Side-chain replacements in a minibinder against a YqcC-like protein

Target, a YqcC-like domain-containing protein from Pseudoalteromonas: MSKNTQVNELLRRLTRVLIDAQLWLLTPIEPKKLLSSEPFFCDTLQFEQWLQFVFIPKLQQLLDARSPLPTKVSIAPMAEVHFSDHACFLSLHTVLSELDDTLSGGKAC

Starting binder, 89 residues: NKRWYRKYFKKFKKLFLKEFADKAKDAGVSEKSHEKIVTKVVRQVLKEHSKLVKKTGEAEKFAKLAAKKLRRNLKKLLDFWGEFRKAAQ

Predicted starting complex, target first:
């Protein structure tokens, strides 16, 4: 299975995890909240909102354009920070860990 | 156990804010966001390891393991953000 196919499937799984956990917003985010320059837009967005409105769309855009994907990805630690006590934690952390591994080459150990 | 947590929270927050200050600046992270993220990451890692100290009594072992995880996680988060920020512009 190609890296791009694996990443596509992982983004779908991430989306399903967020929807099933009732973290996926059905209304648009305020456009000015997307103008942040801070890590994970931590000054304007919750972590799951950054995933929904910034991370997933950007990776989907890169996949659709067949553009290079990021190669130094580490998002799973933010799930530990924000969701360690949440019922969805295992599901969220697993898919983000697989994304981290797949995007970071998997063989960088 | 609360004493272990408070001791190492102060120690590691100070240590890793300083250790990663240059890397955060190079990644375009403001001082406020650097402090916010380090504080949250240190808090979570120490919460996890505090439970293990309570269970096992191995205070020094889990302080070392927490420091190792903190250094790894903070380096990787800043590496990611530095790359992702450029691609997202």
């Amino acid at each position: 299975m190609s890296k791009n196919t694996q990443v596509n499937e992982l983004l779908r799984r991430l989306t399903r995890v967020l929807i099933d956990a009732q973290l996926w917003l059905l209304t648009p985010i305020e456009p000015k909240k997307l103008l942040s320059s801070e890590p994970f837009f931590c000054d304007t967005l919750q972590f799951e909102q950054w995933l929904q409105f910034v991370f997933i769309p950007k990776l989907q855009q890169l996949l659709d354009a067949r553009s290079p994907l990021p190669t130094k990805v580490s998002i799973a630690p933010m799930a530990e920070v924000h969701f360690s006590d949440h019922a969805c934690f295992l599901s969220l952390h697993t898919v983000l860990s697989e994304l981290d591994d797949t995007l970071s080459g998997g063989k960088a150990c | 156990n609360k004493r272990w947590y408070r001791k190492y929270f102060k120690k590691f927050k100070k240590l890793f804010l300083k250790e990663f200050a240059d890397k955060a600046k190079d990644a375009g992270v403001s001082e406020k966001s650097h402090e916010k993220i380090v504080t949250k990451v240190v808090r979570q890692v120490l919460k996890e390891h505090s439970k293990l100290v309570k269970k096992t009594g191995e205070a020094e072992k889990f302080a070392k393991l927490a420091a190792k995880k903190l250094r790894r996680n903070l380096k990787k988060l800043l590496d990611f953000w530095g790359e992702f920020r450029k691609a997202a512009q």

The site on the target includes a hydrophobic patch formed by Phe40, Phe41, Trp50, Val54 and Phe55, bordered by loops carrying Glu38 and Pro39 and the stretch from Pro70 to Ile75. A neighboring target helix presents Pro77, Met78, Glu80 and Val81. The binder meets this surface with helices 2 and 3 and the loop before helix 2.

All structures and effects on binding described here are computed, not measured. Each trial makes replacements in the working design, the best binder so far, and is compared with it.

In trial 1, G28E+L77V is predicted to be highly unfavorable. Binder Leu77 rests against target Phe40, Pro77 and Met78, while Gly28, in the binder's loop, only grazes target Ser37. The variant cannot be placed reliably on the target. Valine may be too short to fill the leucine's space, or the loop may need glycine's flexibility; the trial does not separate these possibilities.

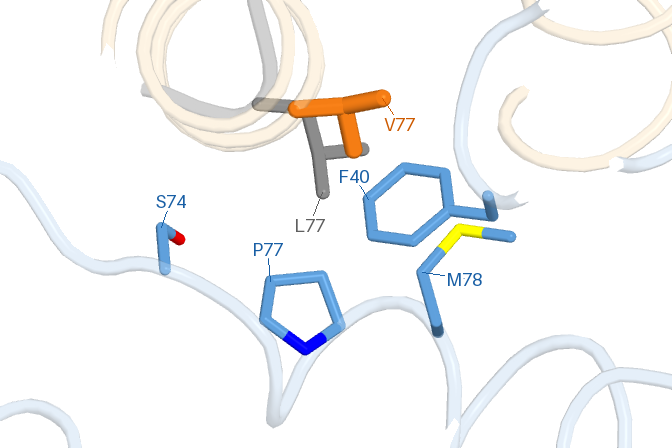
L77V, overlaid on the earlier design's pose, with the old side chain gray, the new one orange, and target Phe40, Ser74, Pro77 and Met78 blue. Throughout, dashed lines are the polar contacts of just the one model drawn; a bond that most other predictions lack is treated as absent in the text.

In the E48F variant of trial 2, the modelled interaction is weakened. Glu48 on binder helix 2 lies near target Glu80, which is also negative. Phenylalanine removes that apparent repulsion but finds no lasting partner on the target. The contacts do not explain the loss.

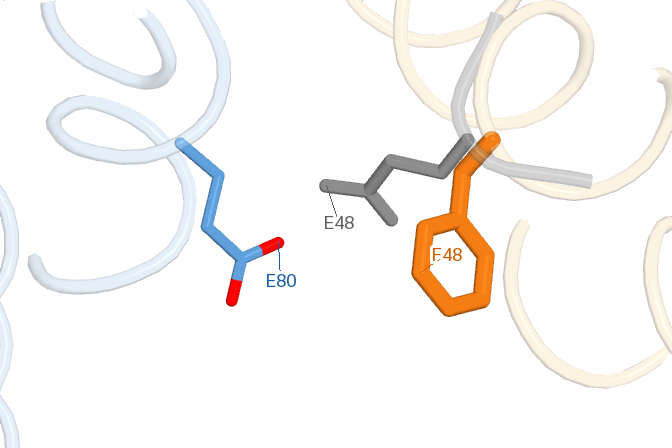
E48F, shown with target Glu80.

Were the binder to take on F80A+R85V, as in trial 3, the expected result would be a large loss of binding. Phe80 on binder helix 3 nestles among target Phe40, Trp50, Phe55, Lys72, Val73 and Ile75, whereas binder Arg85 has no consistent contact. The variant has no dependable binding position. Removal of the ring is the likelier cause, although it is not tested alone here.

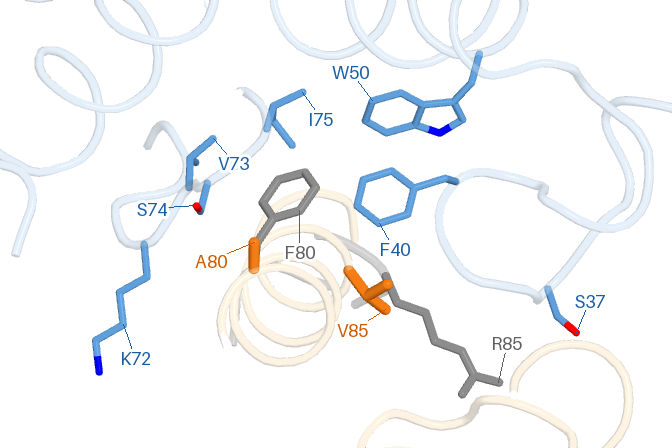
F80A+R85V, with target residues including Phe40, Trp50, Val73 and Ile75.

According to the prediction for trial 4, W81L+R85S makes the binder much worse at holding the target. Binder Trp81 spans target Glu38, Pro39, Phe40, Phe41 and Trp50, and the variant's placement is uncertain. Leucine probably cannot cover the surface that the broad indole ring does. This trial also removes binder Arg85, however, so an indirect role for that residue remains possible.

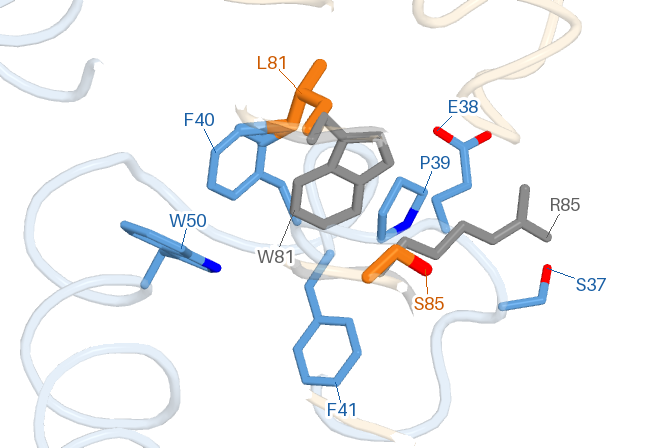
W81L+R85S, with target Ser37 through Phe41 and Trp50.

Predicted binding for S33R+K69Y, trial 5, is far worse than that of the working design. Ser33 on binder helix 2 hydrogen-bonds to target Glu38 and fits against Pro39, while Lys69 on binder helix 3 forms a salt bridge with target Glu80. No trustworthy complex emerges for the variant. Arginine may crowd a space suited to serine, and tyrosine cannot supply the lysine's charge.

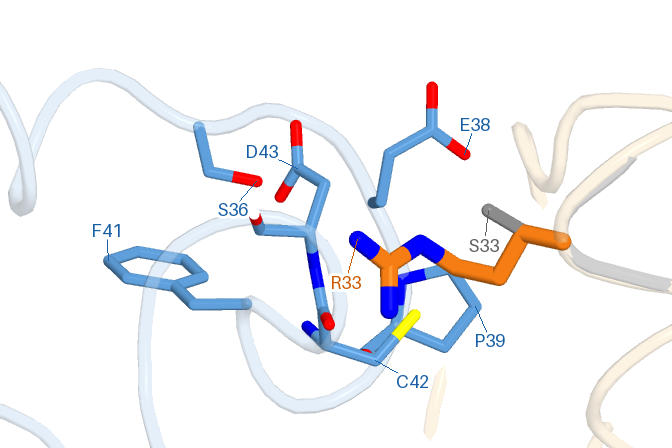
S33R, overlaid on the earlier design's pose, with target residues including Glu38, Pro39, Phe41 and Cys42.

In the calculation for trial 6, V41Q+K76G appears to boost binding greatly. Val41 on binder helix 2 touches only target Val81; glutamine keeps that contact and adds a hydrogen bond to the backbone of target Pro77. Binder position 76 merely brushes target Ser74 as either lysine or glycine. Two hydrogen bonds disappear, from the binder's Ser30 backbone to target Glu38 and from binder Lys36 to the target's Cys42 backbone. An amide long enough to reach a backbone carbonyl plausibly explains the gain, but neither replacement is isolated. Both enter the working design.

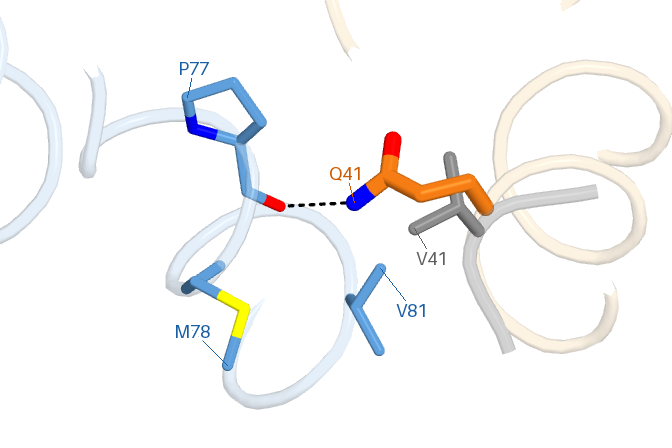
V41Q, with target Pro77, Met78 and Val81.

In trial 7, Q44D+A88L is computed to be unfavorable. Gln44 on binder helix 2 lies against target Glu80 and Val81 and hydrogen-bonds to Ser84. Aspartate loses that bond and brings a negative charge close to target Glu80. Near the binder's C terminus, Ala88 scarcely reaches target Lys58, while leucine contacts Phe41, Val54 and Lys58. The cost at position 44 may outweigh this added packing.

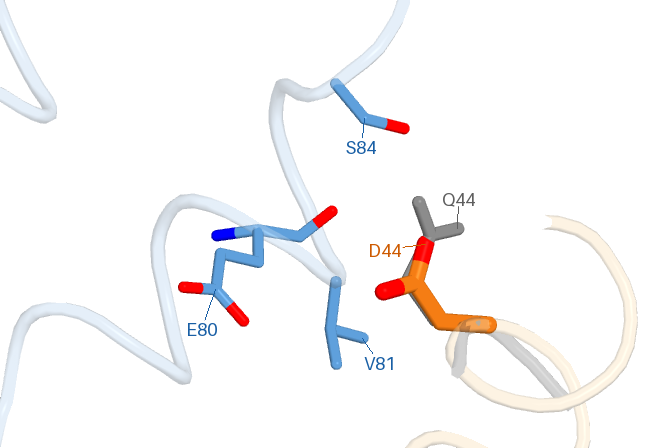
Q44D, with target Glu80, Val81 and Ser84.

In the K40Q variant of trial 8, the predicted interaction is strengthened. At this position on binder helix 2, lysine and glutamine both lean on target Val81. Binder Lys36 regains its bond to the target's Cys42 backbone, and binder Gln41 loses contact with target Val81. A neutral amide may be easier than a charge to accommodate beside a hydrophobic valine. K40Q is carried forward.

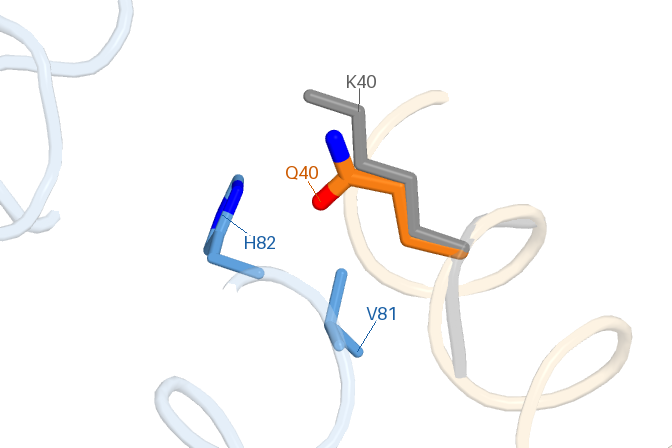
K40Q, with target Val81 and His82.

Were the binder to adopt Q44R+A87L, trial 9, essentially no change in binding would be expected. Binder Arg44 still lies along target Glu80 and Val81, but exchanges the Ser84 hydrogen bond for a salt bridge with target Asp85. Leu87 on binder helix 3 keeps alanine's backbone bond to target Lys58 and adds contact with Pro70. Binder Phe80 also gains a backbone bond to target Lys72. The replacements may each be neutral or may offset each other, and neither is retained here.

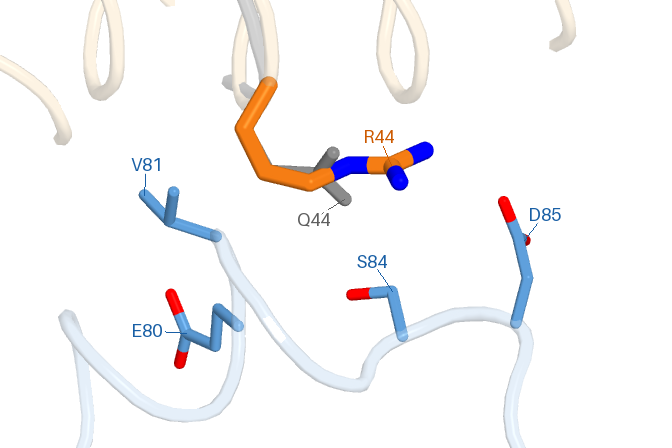
Q44R, with target Glu80, Val81, Ser84 and Asp85.

According to the prediction for trial 10, F84L leaves the binder worse at holding the target. Phe84 on binder helix 3 contacts target Trp50, Val54, Phe55 and Lys58, of which leucine reaches only Trp50. Binder Trp81 also loses target Trp50, and binder Ala87 loses its bond to target Lys58. New contacts from binder Phe80 and Glu83 to target Ser74 and Lys72, respectively, do not compensate. The ring seems both to fill the patch and to position its neighbors.

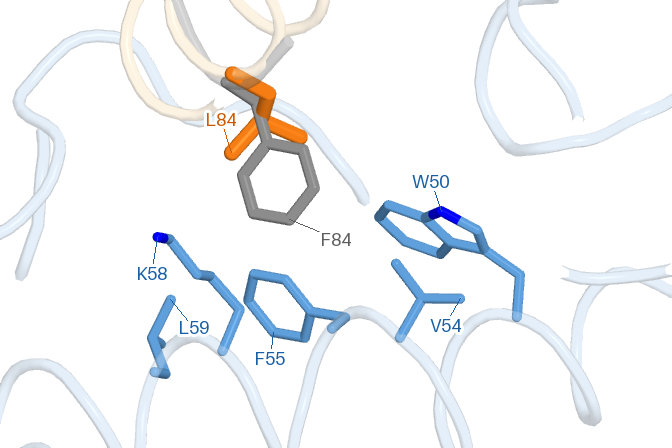
F84L, with target Trp50, Val54, Phe55, Lys58 and Leu59.

Modelled binding for F84I, trial 11, is poorer than that of the working design. Isoleucine makes no persistent contact with the target, and the same interactions of binder Trp81 and Ala87 are lost. Together with leucine, this suggests that hydrophobicity without the ring's reach and shape is insufficient.

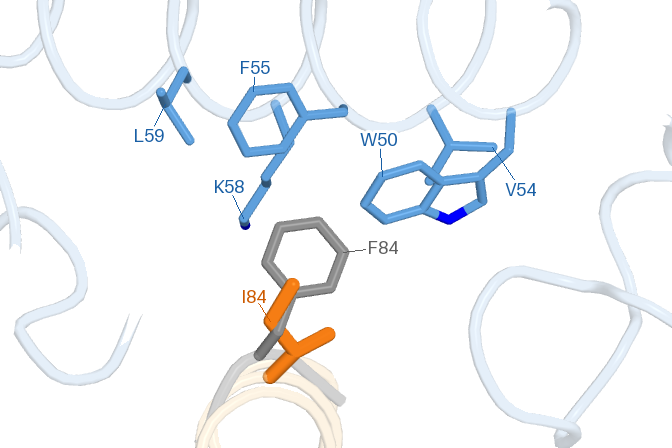
F84I, with target Trp50, Val54, Phe55, Lys58 and Leu59.

As computed in trial 12, K69Y+F84Y appears to compromise binding severely. Binder Tyr69 touches and hydrogen-bonds to target Glu80 in place of the salt bridge. Binder Tyr84 keeps only target Lys58 among the phenylalanine's partners, and binder Trp81 and Ala87 again lose their links to target Trp50 and Lys58. The added hydroxyl may fit poorly in the hydrophobic patch, although the missing charge at position 69 could also contribute.

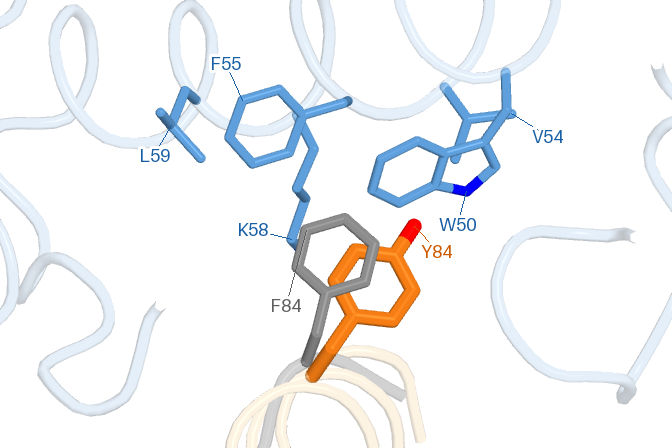
F84Y, with target Trp50, Val54, Phe55, Lys58 and Leu59.

In trial 13, F80L is predicted to be strongly unfavorable. Leucine retains target Phe40, Val73 and Ile75 but gives up Trp50, Phe55 and Lys72. Binder Trp81 also parts from target Trp50, and binder Lys36 and Glu83 each lose a hydrogen bond, though Gln44 gains one to the target's Glu80 backbone. This single replacement isolates position 80, where a full aromatic ring seems necessary to reach across the patch.

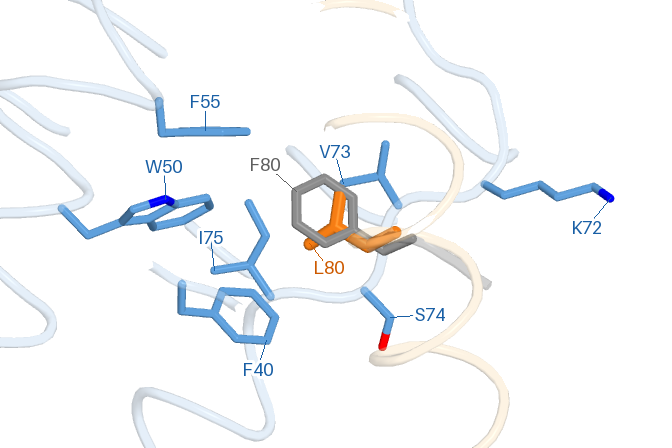
F80L, with target Phe40, Trp50, Phe55 and Lys72 through Ile75.

In the N73W+E83T variant of trial 14, the computed interaction is weakened. On binder helix 3, Asn73 touches target Pro77, and tryptophan extends this contact to Glu80. Binder Glu83 lies against target Pro70 and hydrogen-bonds to the Thr71 side chain and the Thr71 and Lys72 backbone, whereas threonine only skims Lys72. Binder Gln41 and Leu77 also lose their links to target Pro77, and binder Phe80 loses target Phe55. Threonine is probably too short to hold the loop, and tryptophan may displace its neighbors.

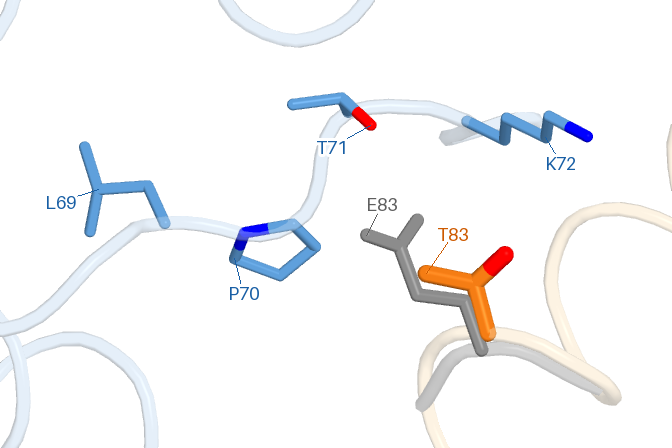
E83T, with target Leu69, Pro70, Thr71 and Lys72.

Were the binder to take on Q41M+L77E, trial 15, the predicted result would be weaker binding. Binder Met41 contacts target Pro77 and Val81 but cannot donate the glutamine's hydrogen bond. Binder Glu77 keeps target Phe40 while losing Pro77 and Met78, and binder Ser33 separates from target Pro39. Either the missing bond or a charge on this nonpolar surface could be responsible.

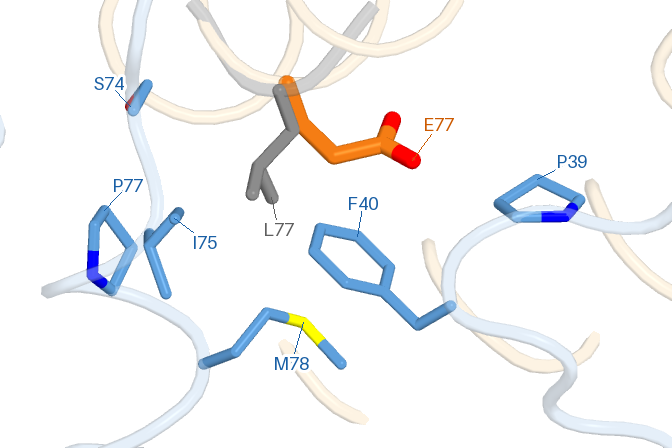
L77E, with target residues including Phe40, Pro77 and Met78.

According to the prediction for trial 16, V29K makes the binder less able to hold the target. Val29 in the binder's loop sits against target Pro39, while lysine forms no stable contact. A compact nonpolar side chain probably suits the proline ring better than a flexible charged one.

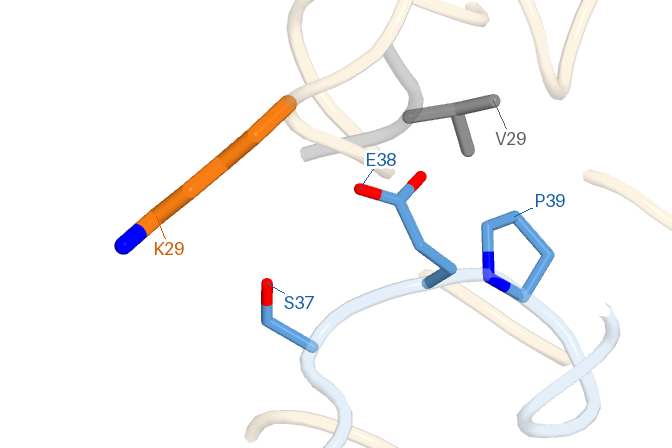
V29K, with target Ser37, Glu38 and Pro39.

Predicted binding for A87L+A88L, trial 17, is better than that of the working design. Binder Leu87 preserves the backbone bond to target Lys58 and reaches Pro70. Binder Leu88 meets target Phe41, Val54 and Lys58, where alanine makes only a glancing contact with Lys58. The pair appears to extend hydrophobic coverage at the end of helix 3, which suggests that the changes at position 44 held back trials 7 and 9. Neither leucine is tested alone, and both are kept.

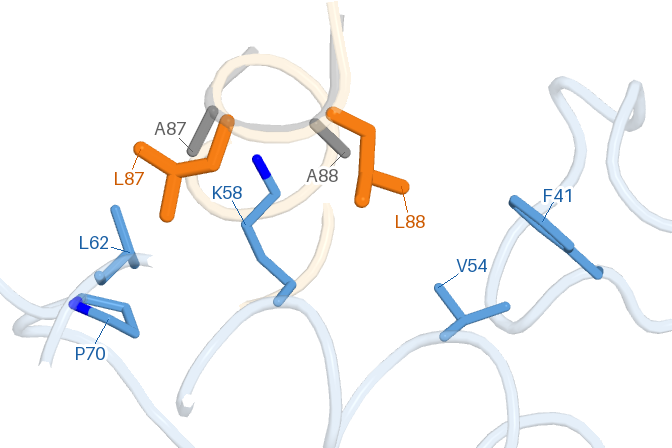
A87L+A88L, with target Phe41, Val54, Lys58, Leu62 and Pro70.

The best design overall carries K40Q+V41Q+K76G+A87L+A88L. It is predicted to bind far better than the start, and its confidently modelled interface also includes a salt bridge from binder Lys47 to target Asp85.

Final binder: NKRWYRKYFKKFKKLFLKEFADKAKDAGVSEKSHEKIVTQQVRQVLKEHSKLVKKTGEAEKFAKLAAKKLRRNLKGLLDFWGEFRKLLQ

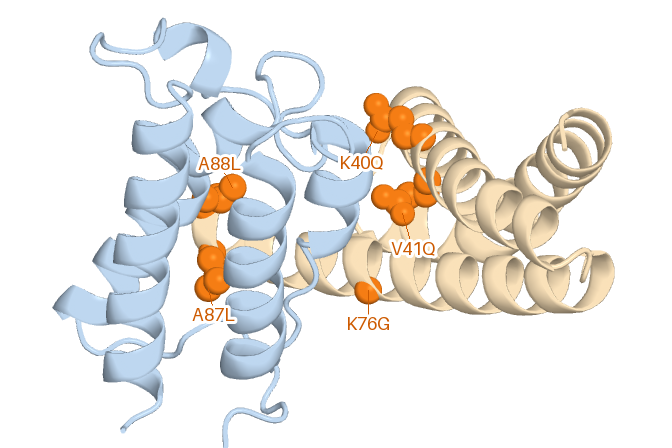
The whole final complex, with the target pale blue, the binder pale orange, and side chains that differ from the start as orange spheres.

The predictions favor a binder whose helix 3 presents Phe80, Trp81 and Phe84 to the hydrophobic patch around target Trp50. The evidence is most direct for the two phenylalanines, where each aliphatic replacement tested alone fares worse. Around this core, they favor nonpolar binder residues: Val29 against target Pro39, Leu77 against target Phe40 and Met78, and the leucine pair at 87 and 88 near the helix end.

At the polar rim, the predictions prefer glutamine to lysine at binder position 40. Paired replacements give more tentative support to binder Gln41, introduced with Gly76, and Glu83 for hydrogen bonds to the target backbone, a small Ser33 beside target Glu38, and a positive Lys69 opposite target Glu80. They argue against shrinking the core aromatics, placing lysine at binder position 29 or phenylalanine at 48, and, less certainly, adding a hydroxyl at 84 or a negative charge at 44 or 77.